Side-chain changes in a minibinder against a Schistosoma haematobium protein-tyrosine-phosphatase

Target phosphatase sequence: MDEIIPGLWLGPMPFAENISVLKRNGIMSILTLDILPLDCNVFKGFNMKFLYLRDEPSQDLLEILEDALSFIDESIKNNSNILVHCAMGVSRSASVVIAYLMRRNHLSYEEAYNIVSTKRSIL

Starting minibinder, 67 residues: QPSRETKFSLAELRRLRDGFRFMARDLREAIRAAPDPESPQAEEDRFDLRSSEYNLGQAERAIERKQ

Modelled complex:
């Protein structure tokens, strides 16, 4: 789980044992881009949004990105750190954060890509 | 859904189009250079390429509707 910018985290699907880590990092919002939502009984007290992502190349990402960006922006404006987790492959899972940075910071695709790749891919 | 497209400005749509075009180009090169075209990584790259090409088309159509 990586903090891409202050308050915006990108990582894998969380489980119940991850709740203490999420709270320790001030994460109170979770955006799920997957075929199934998180269990609301396990993640009680989190501000959760589920966006259905088909596991198909013909999934319209523009549709999903608009709702995803709105939720991210609302969470950050409300001083809630947010975890974004996606079922998409590495290239597609970063697209949500890249699109958010492009809108929020008026960046080109390459500029936003460089920010995300620096935080995720220092291997 | 037509109402959702009004939230992206023309400038944002052009940046997204360029992004999908960039990803498709990089994925074509990765697929071409793959040492094993039957590997799980090569299959993922082909999936991602088709996704990038589809969404490039969606961005192009959205740009046309706003012009």

The site combined hydrophobic helix residues, including the target's L61, L65, M102 and Y109, with charged E66 and R103 and an acidic loop from D55 to D60. The binder's opening loop and first helix lay against the helical part, while its second helix followed the acidic loop. All structures and binding outcomes here were computed, and none was tested by experiment.

1. The first step combined R to Y at position 4, M to K at position 23 and Y to F at position 54. Predicted affinity rose above that of the starting design. In the opening loop, R4 had only grazed the target, whereas Y4 hydrogen-bonded to target D60 and lay against L62 and E63. On the first helix, position 23 traded packing on target Y109 for hydrogen bonds to S91 and S95. On the second helix, F54 kept the tyrosine's contacts with target S58, Q59 and D60. The new hydrogen bonds may have helped, but no mutation could be credited alone. All three entered the working design.

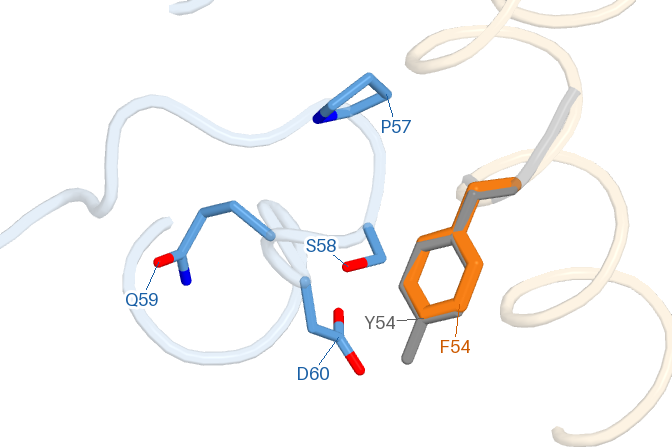
Y to F at position 54 beside target P57, S58, Q59 and D60, with the old side chain gray, the new one orange and target residues blue. The close-ups each come from a single predicted structure, whose polar contacts are dashed; a bond that most other predictions lack is treated as absent in the text.

2. The next mutation was E to R at position 12. All told, the variant was predicted to bind far more weakly. On the first helix, E12 had formed a salt bridge with target R103, and with arginine there the binder could not be placed reliably. Replacing an attraction with two neighboring positive charges was the likely cause. E12 stayed.

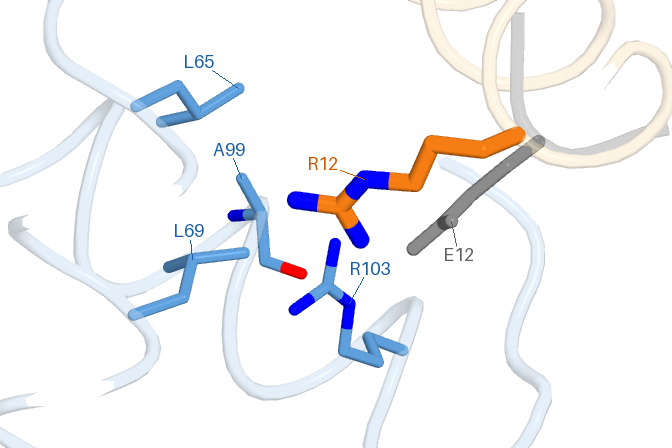
E to R at position 12, overlaid on the earlier pose, with target L65, L69, A99 and R103.

3. Bearing F to L at position 8, the binder was modelled as binding less strongly. This loop phenylalanine had rested on target L65 and E66, and leucine reached only L65. In this background the smaller side chain apparently covered less of the target helix, so F8 was retained.

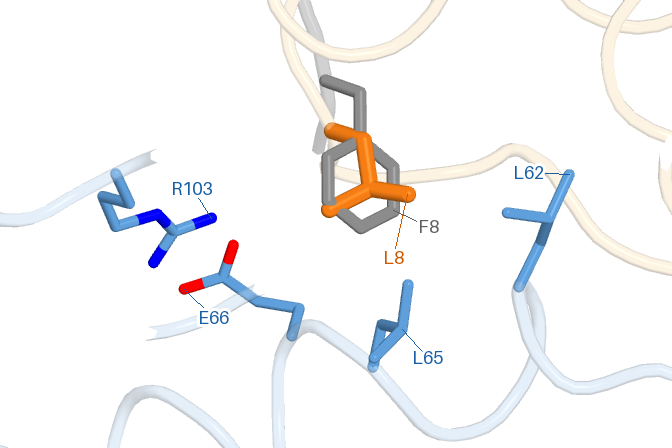
F to L at position 8, with target L62, L65, E66 and R103.

4. F to W at position 22 was expected to raise affinity. From the first helix, F22 had contacted target Y109 and E110. Tryptophan kept both and added Y113, while the binder's K23 gained contact with target Y109. The larger indole ring plausibly spanned the two tyrosines better, and W22 joined the working design.

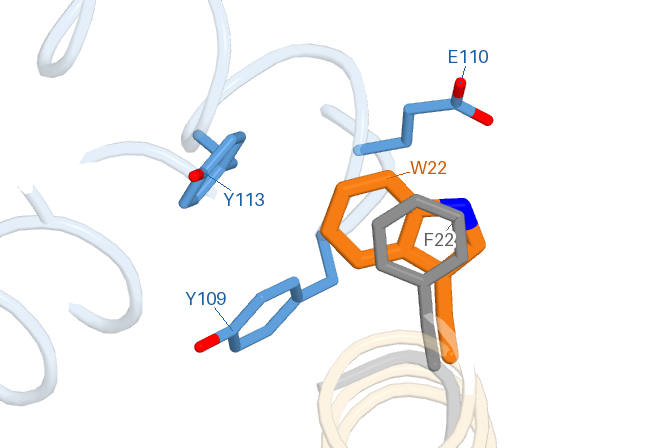
F to W at position 22, with target Y109, E110 and Y113.

5. Carrying G to R at position 19 and F to W at position 54, the binder was predicted to be far weaker than the working design. G19, on the first helix, had sat just within reach of target Y109, and F54 had covered the target loop from S58 to D60. The variant had no dependable bound structure. Either larger side chain might have crowded the interface, but their effects could not be separated, and neither was kept.

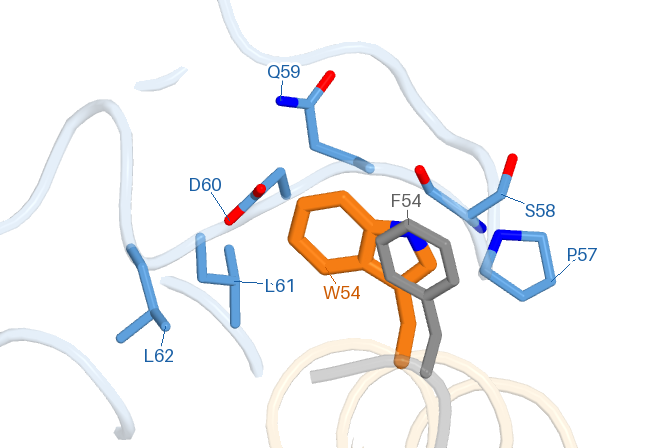
F to W at position 54, overlaid on the earlier pose, with target residues P57 through L62.

6. This step paired Y to W at position 4 with F to Y at position 54. Computed affinity sank far below that of the working design. W4 preserved the hydrogen bond to target D60 and the packing against D60, L62 and E63, and Y54 met the same loop residues as F54. The contacts therefore did not explain the loss. Both mutations were dropped.

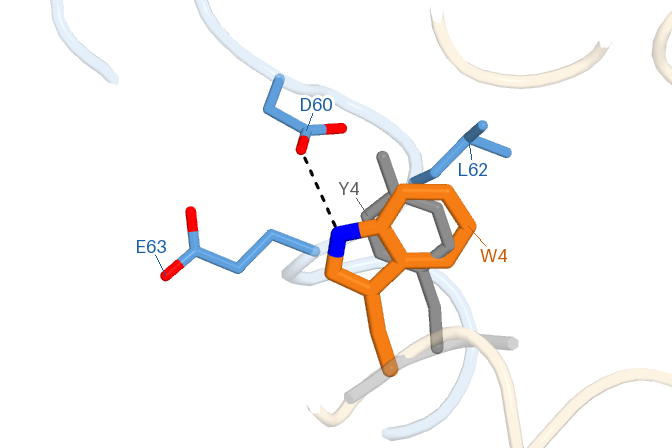
Y to W at position 4, with target D60, L62 and E63.

7. F to L at position 8 was tried again, now with W22 present. Overall, the variant was predicted to bind more strongly. Leucine touched target L62 and L65, where phenylalanine had touched L65 and E66. The binder's L16 also reached target M102, while its Y4 lost packing against target D60 and L62. A small resettling of the binder may have suited leucine, although the contacts did not establish why the outcome reversed from step 3. The value of a mutation evidently depended on its background. L8 was carried forward.

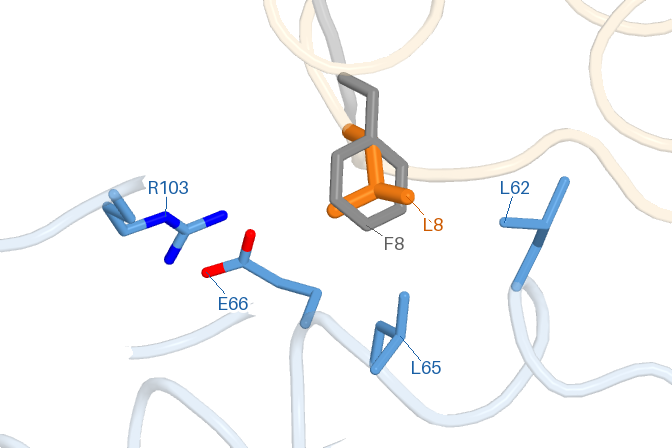
F to L at position 8, with target L62, L65, E66 and R103.

8. K to W at position 23, together with A to F at position 59, was expected to leave affinity about the same. W23 lay against target Y109 and Y113, as the lysine by then did. On the second helix, F59 made fuller contact with target L62 than alanine had. The binder's L13 also gained contact with that leucine, but its L8 lost it. The added aromatic surface brought no clear net benefit, and neither mutation was adopted.

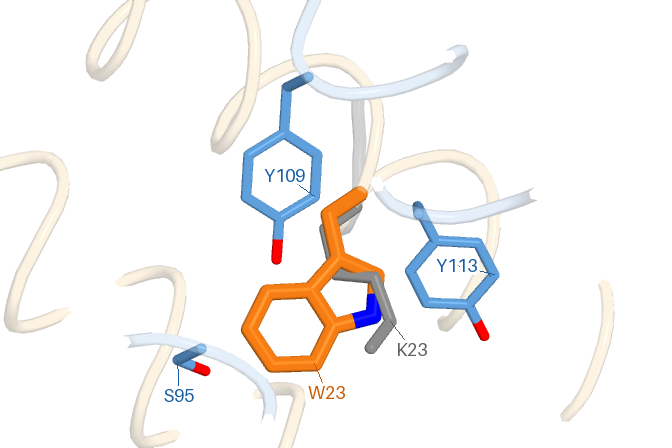
K to W at position 23, with target S95, Y109 and Y113.

9. Carrying P to R at position 35, the binder was predicted to be much like the working design. Neither residue made lasting contact with the target from this loop between the helices, which probably explained why so large a chemical change mattered so little. P35 remained.

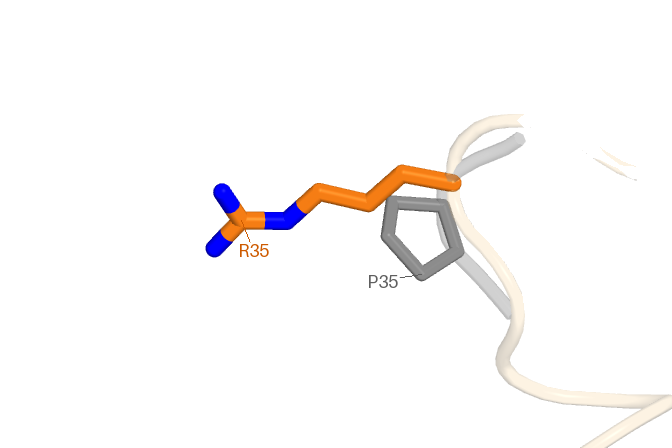
P to R at position 35, with no target residue near enough to draw.

10. With N to K at position 55, predicted affinity fell far below that of the working design. From the second helix, N55 had hydrogen-bonded to the backbone of target Q59 and L61. Lysine still touched L61 but bonded to target S95 instead, and the binder's F54 lost contact with target D60. A short amide can both donate and accept hydrogen bonds, whereas lysine's long side chain only donates, so it probably could not reproduce the backbone pairing. N55 stayed.

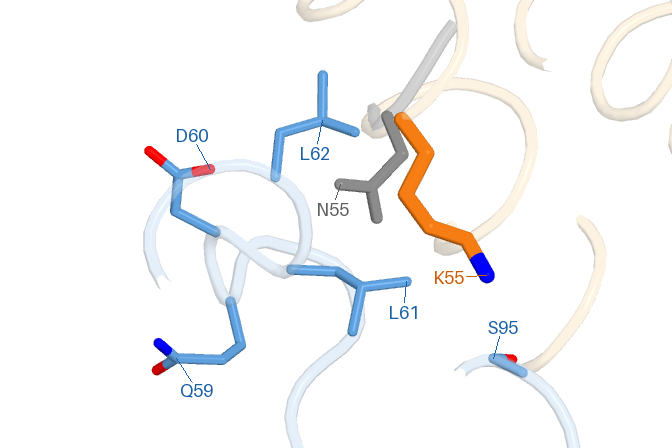
N to K at position 55, with target Q59, D60, L61, L62 and S95.

11. This step combined Q to G at position 1 with R to M at position 15. All told, the modelled variant bound more strongly. Position 1 had no persistent target contact before or after. On the first helix, R15 had merely brushed target M102, R103 and L107, whereas M15 settled against M102. Adding hydrophobic packing while removing a positive charge near target R103 was a plausible explanation, though neither mutation was tested alone. Both entered the working design.

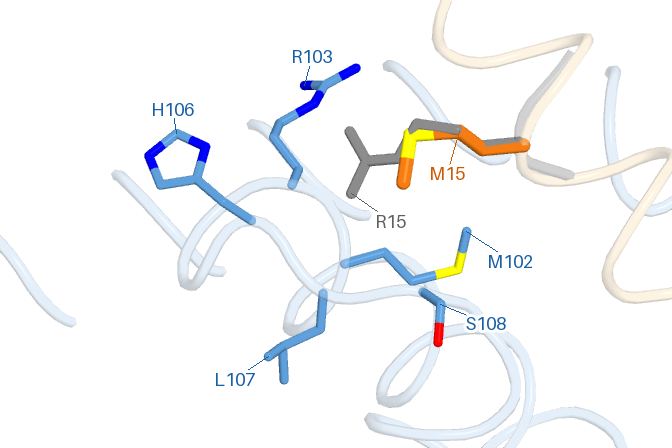
R to M at position 15, with target M102, R103, H106, L107 and S108.

12. Bearing K to R at position 7, L to G at position 8 and S to F at position 51, the binder was predicted to bind less strongly. R7 kept the lysine's contact with target E66. On the second helix, F51 added target L61 and R92 to the serine's contact with P57. G8, however, gave up target L65 and E66 and only skimmed R103. Lost packing and a more flexible loop may have outweighed any gain, although the bulk of F51 could also have hurt. None was kept.

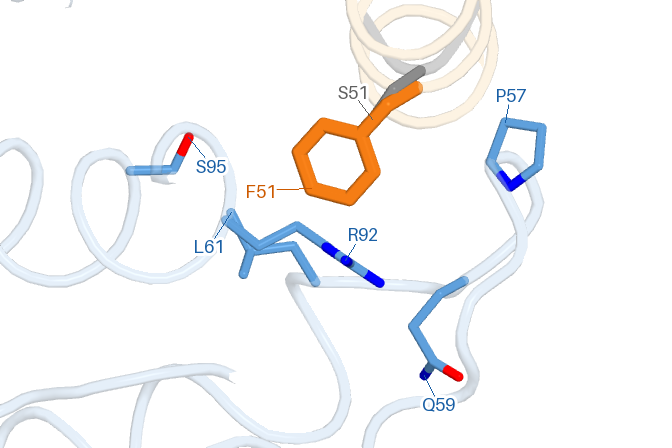
S to F at position 51, with target P57, Q59, L61, R92 and S95.

13. K to W at position 23 with N to I at position 55 was expected to lower affinity sharply. K23 had been hydrogen-bonded to target Y113, and N55 to the target backbone, but the variant yielded no trustworthy placement. Since W23 had been tolerated in step 8, suspicion fell mainly on isoleucine, whose side chain cannot form hydrogen bonds. The working design was unchanged.

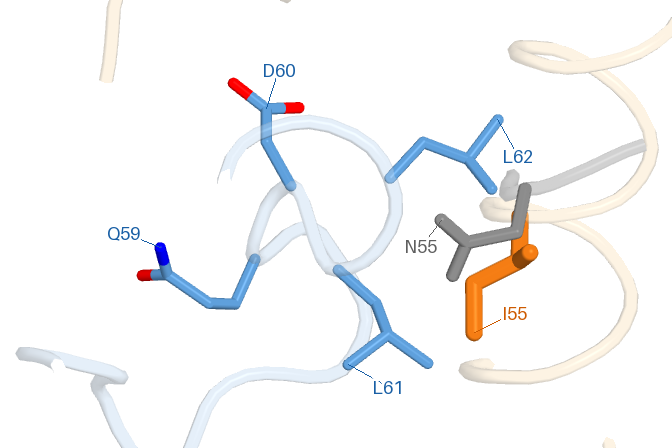
N to I at position 55, overlaid on the earlier pose, with target Q59, D60, L61 and L62.

14. Carrying Q to W at position 58, the binder was computed to be far weaker than the working design. Q58, on the second helix, had hydrogen-bonded to target D60. Tryptophan spread over D60, L62 and E63 without that bond, and the binder's N55 lost both its bond to the backbone of target Q59 and its packing on L61. The large ring apparently gained surface at the cost of a closely fitted polar network. Q58 stayed.

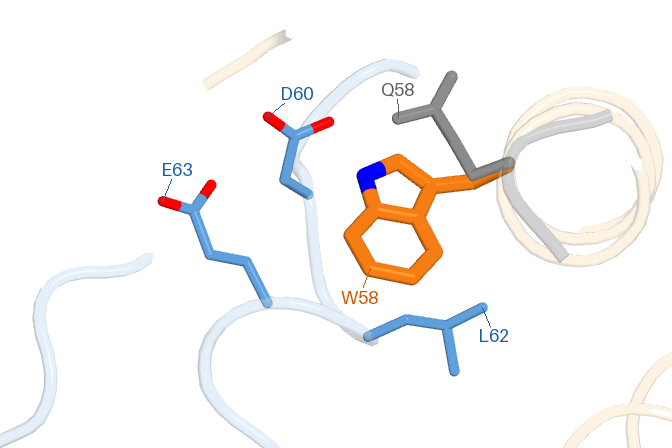
Q to W at position 58, with target D60, L62 and E63.

15. With L to V at position 16, predicted affinity dropped far below that of the working design. L16 had reached from the first helix to target L65 and M102, while valine scarcely met those residues or L62. Being one carbon shorter, it probably left this hydrophobic patch underfilled, and its lower helix propensity may have added to the cost. L16 was retained.

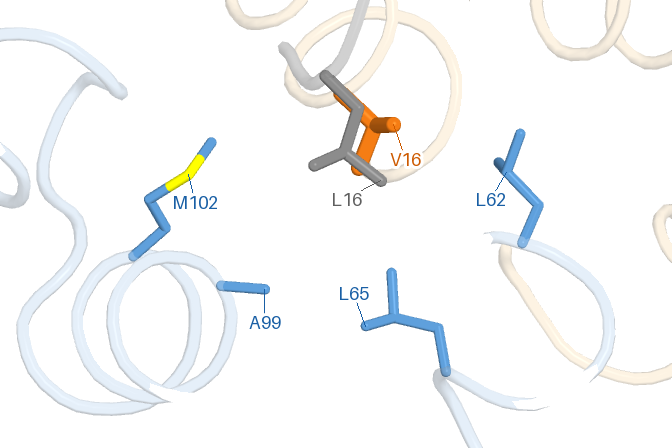
L to V at position 16, with target L62, L65, A99 and M102.

16. The next mutation was Y to H at position 4. On balance, the variant was predicted to bind about as well as the working design. Y4 by then rested only on target E63, and histidine made no consistent contact, while the binder's L8 regained target L62. The tyrosine seemed to contribute little at this stage, but it stayed.

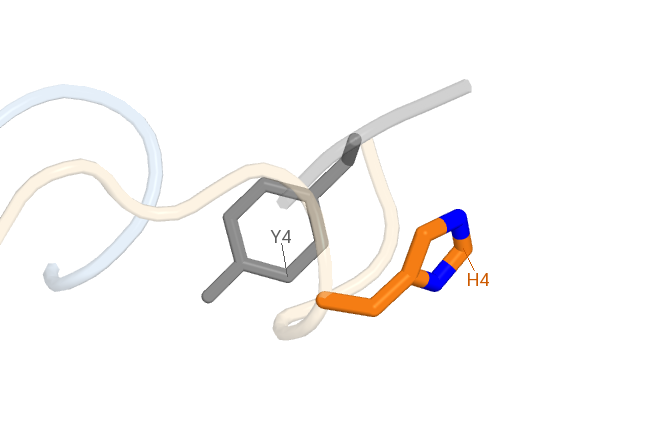
Y to H at position 4, with the old binder overlaid on the new pose and no target residue near enough to draw.

17. Bearing F to Y at position 54, Q to H at position 58 and A to V at position 59, the binder was modelled as binding far less strongly. Y54 kept the same loop contacts and V59 leaned on target L62, but H58 touched target D60 without glutamine's hydrogen bond. The binder's F20 and N55 also lost packing on target L62 and L61, respectively. The missing bond echoed step 14 and the tyrosine echoed step 6, so either could have contributed. None was adopted.

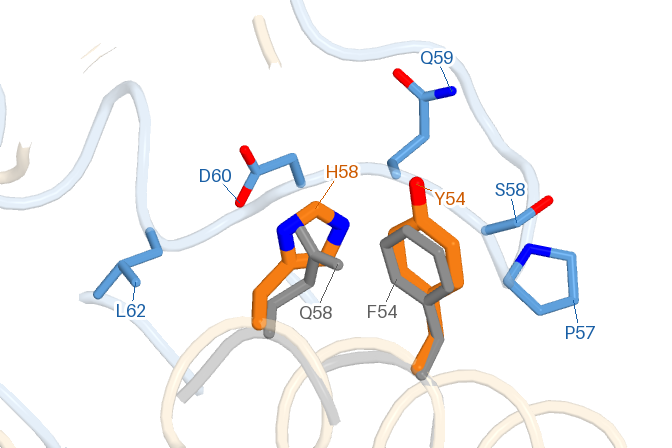
F to Y at position 54 and Q to H at position 58, with target P57, S58, Q59, D60 and L62.

The best design was the one reached in step 11. It differed from the start by G1, Y4, L8, M15, W22, K23 and F54, and was predicted to bind far better, with a confidently modelled interface.

Final sequence: GPSYETKLSLAELRMLRDGFRWKARDLREAIRAAPDPESPQAEEDRFDLRSSEFNLGQAERAIERKQ

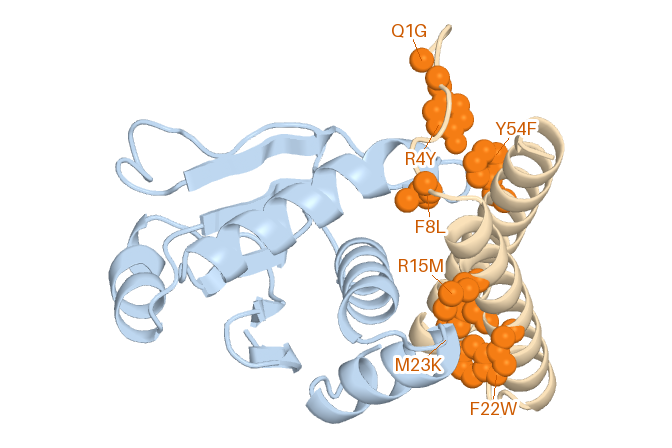
The whole final complex, with the target pale blue, the binder pale orange and side chains that differ from the start as orange spheres.

Along the target's acidic loop, the predictions favored two amides on the binder: N55 for the backbone of target Q59 and L61, and Q58 for target D60. The binder's F47, never varied, and F54 supplied aromatic packing nearby. Along the target's helices, they favored binder L16 and M15 at the hydrophobic patch around target L65 and M102, acidic E12 opposite target R103, and the broad ring of W22 across target Y109 and Y113. Position 8 suited a hydrophobic residue whose preferred size depended on the background.

The changes to avoid, by these predictions, were reversing the charge at position 12, shortening the side chain at 16, and replacing the amides at 55 or 58. Arginine at 19, glycine at 8, and tyrosine or tryptophan at 54 also warranted caution, although each was tested only alongside other mutations.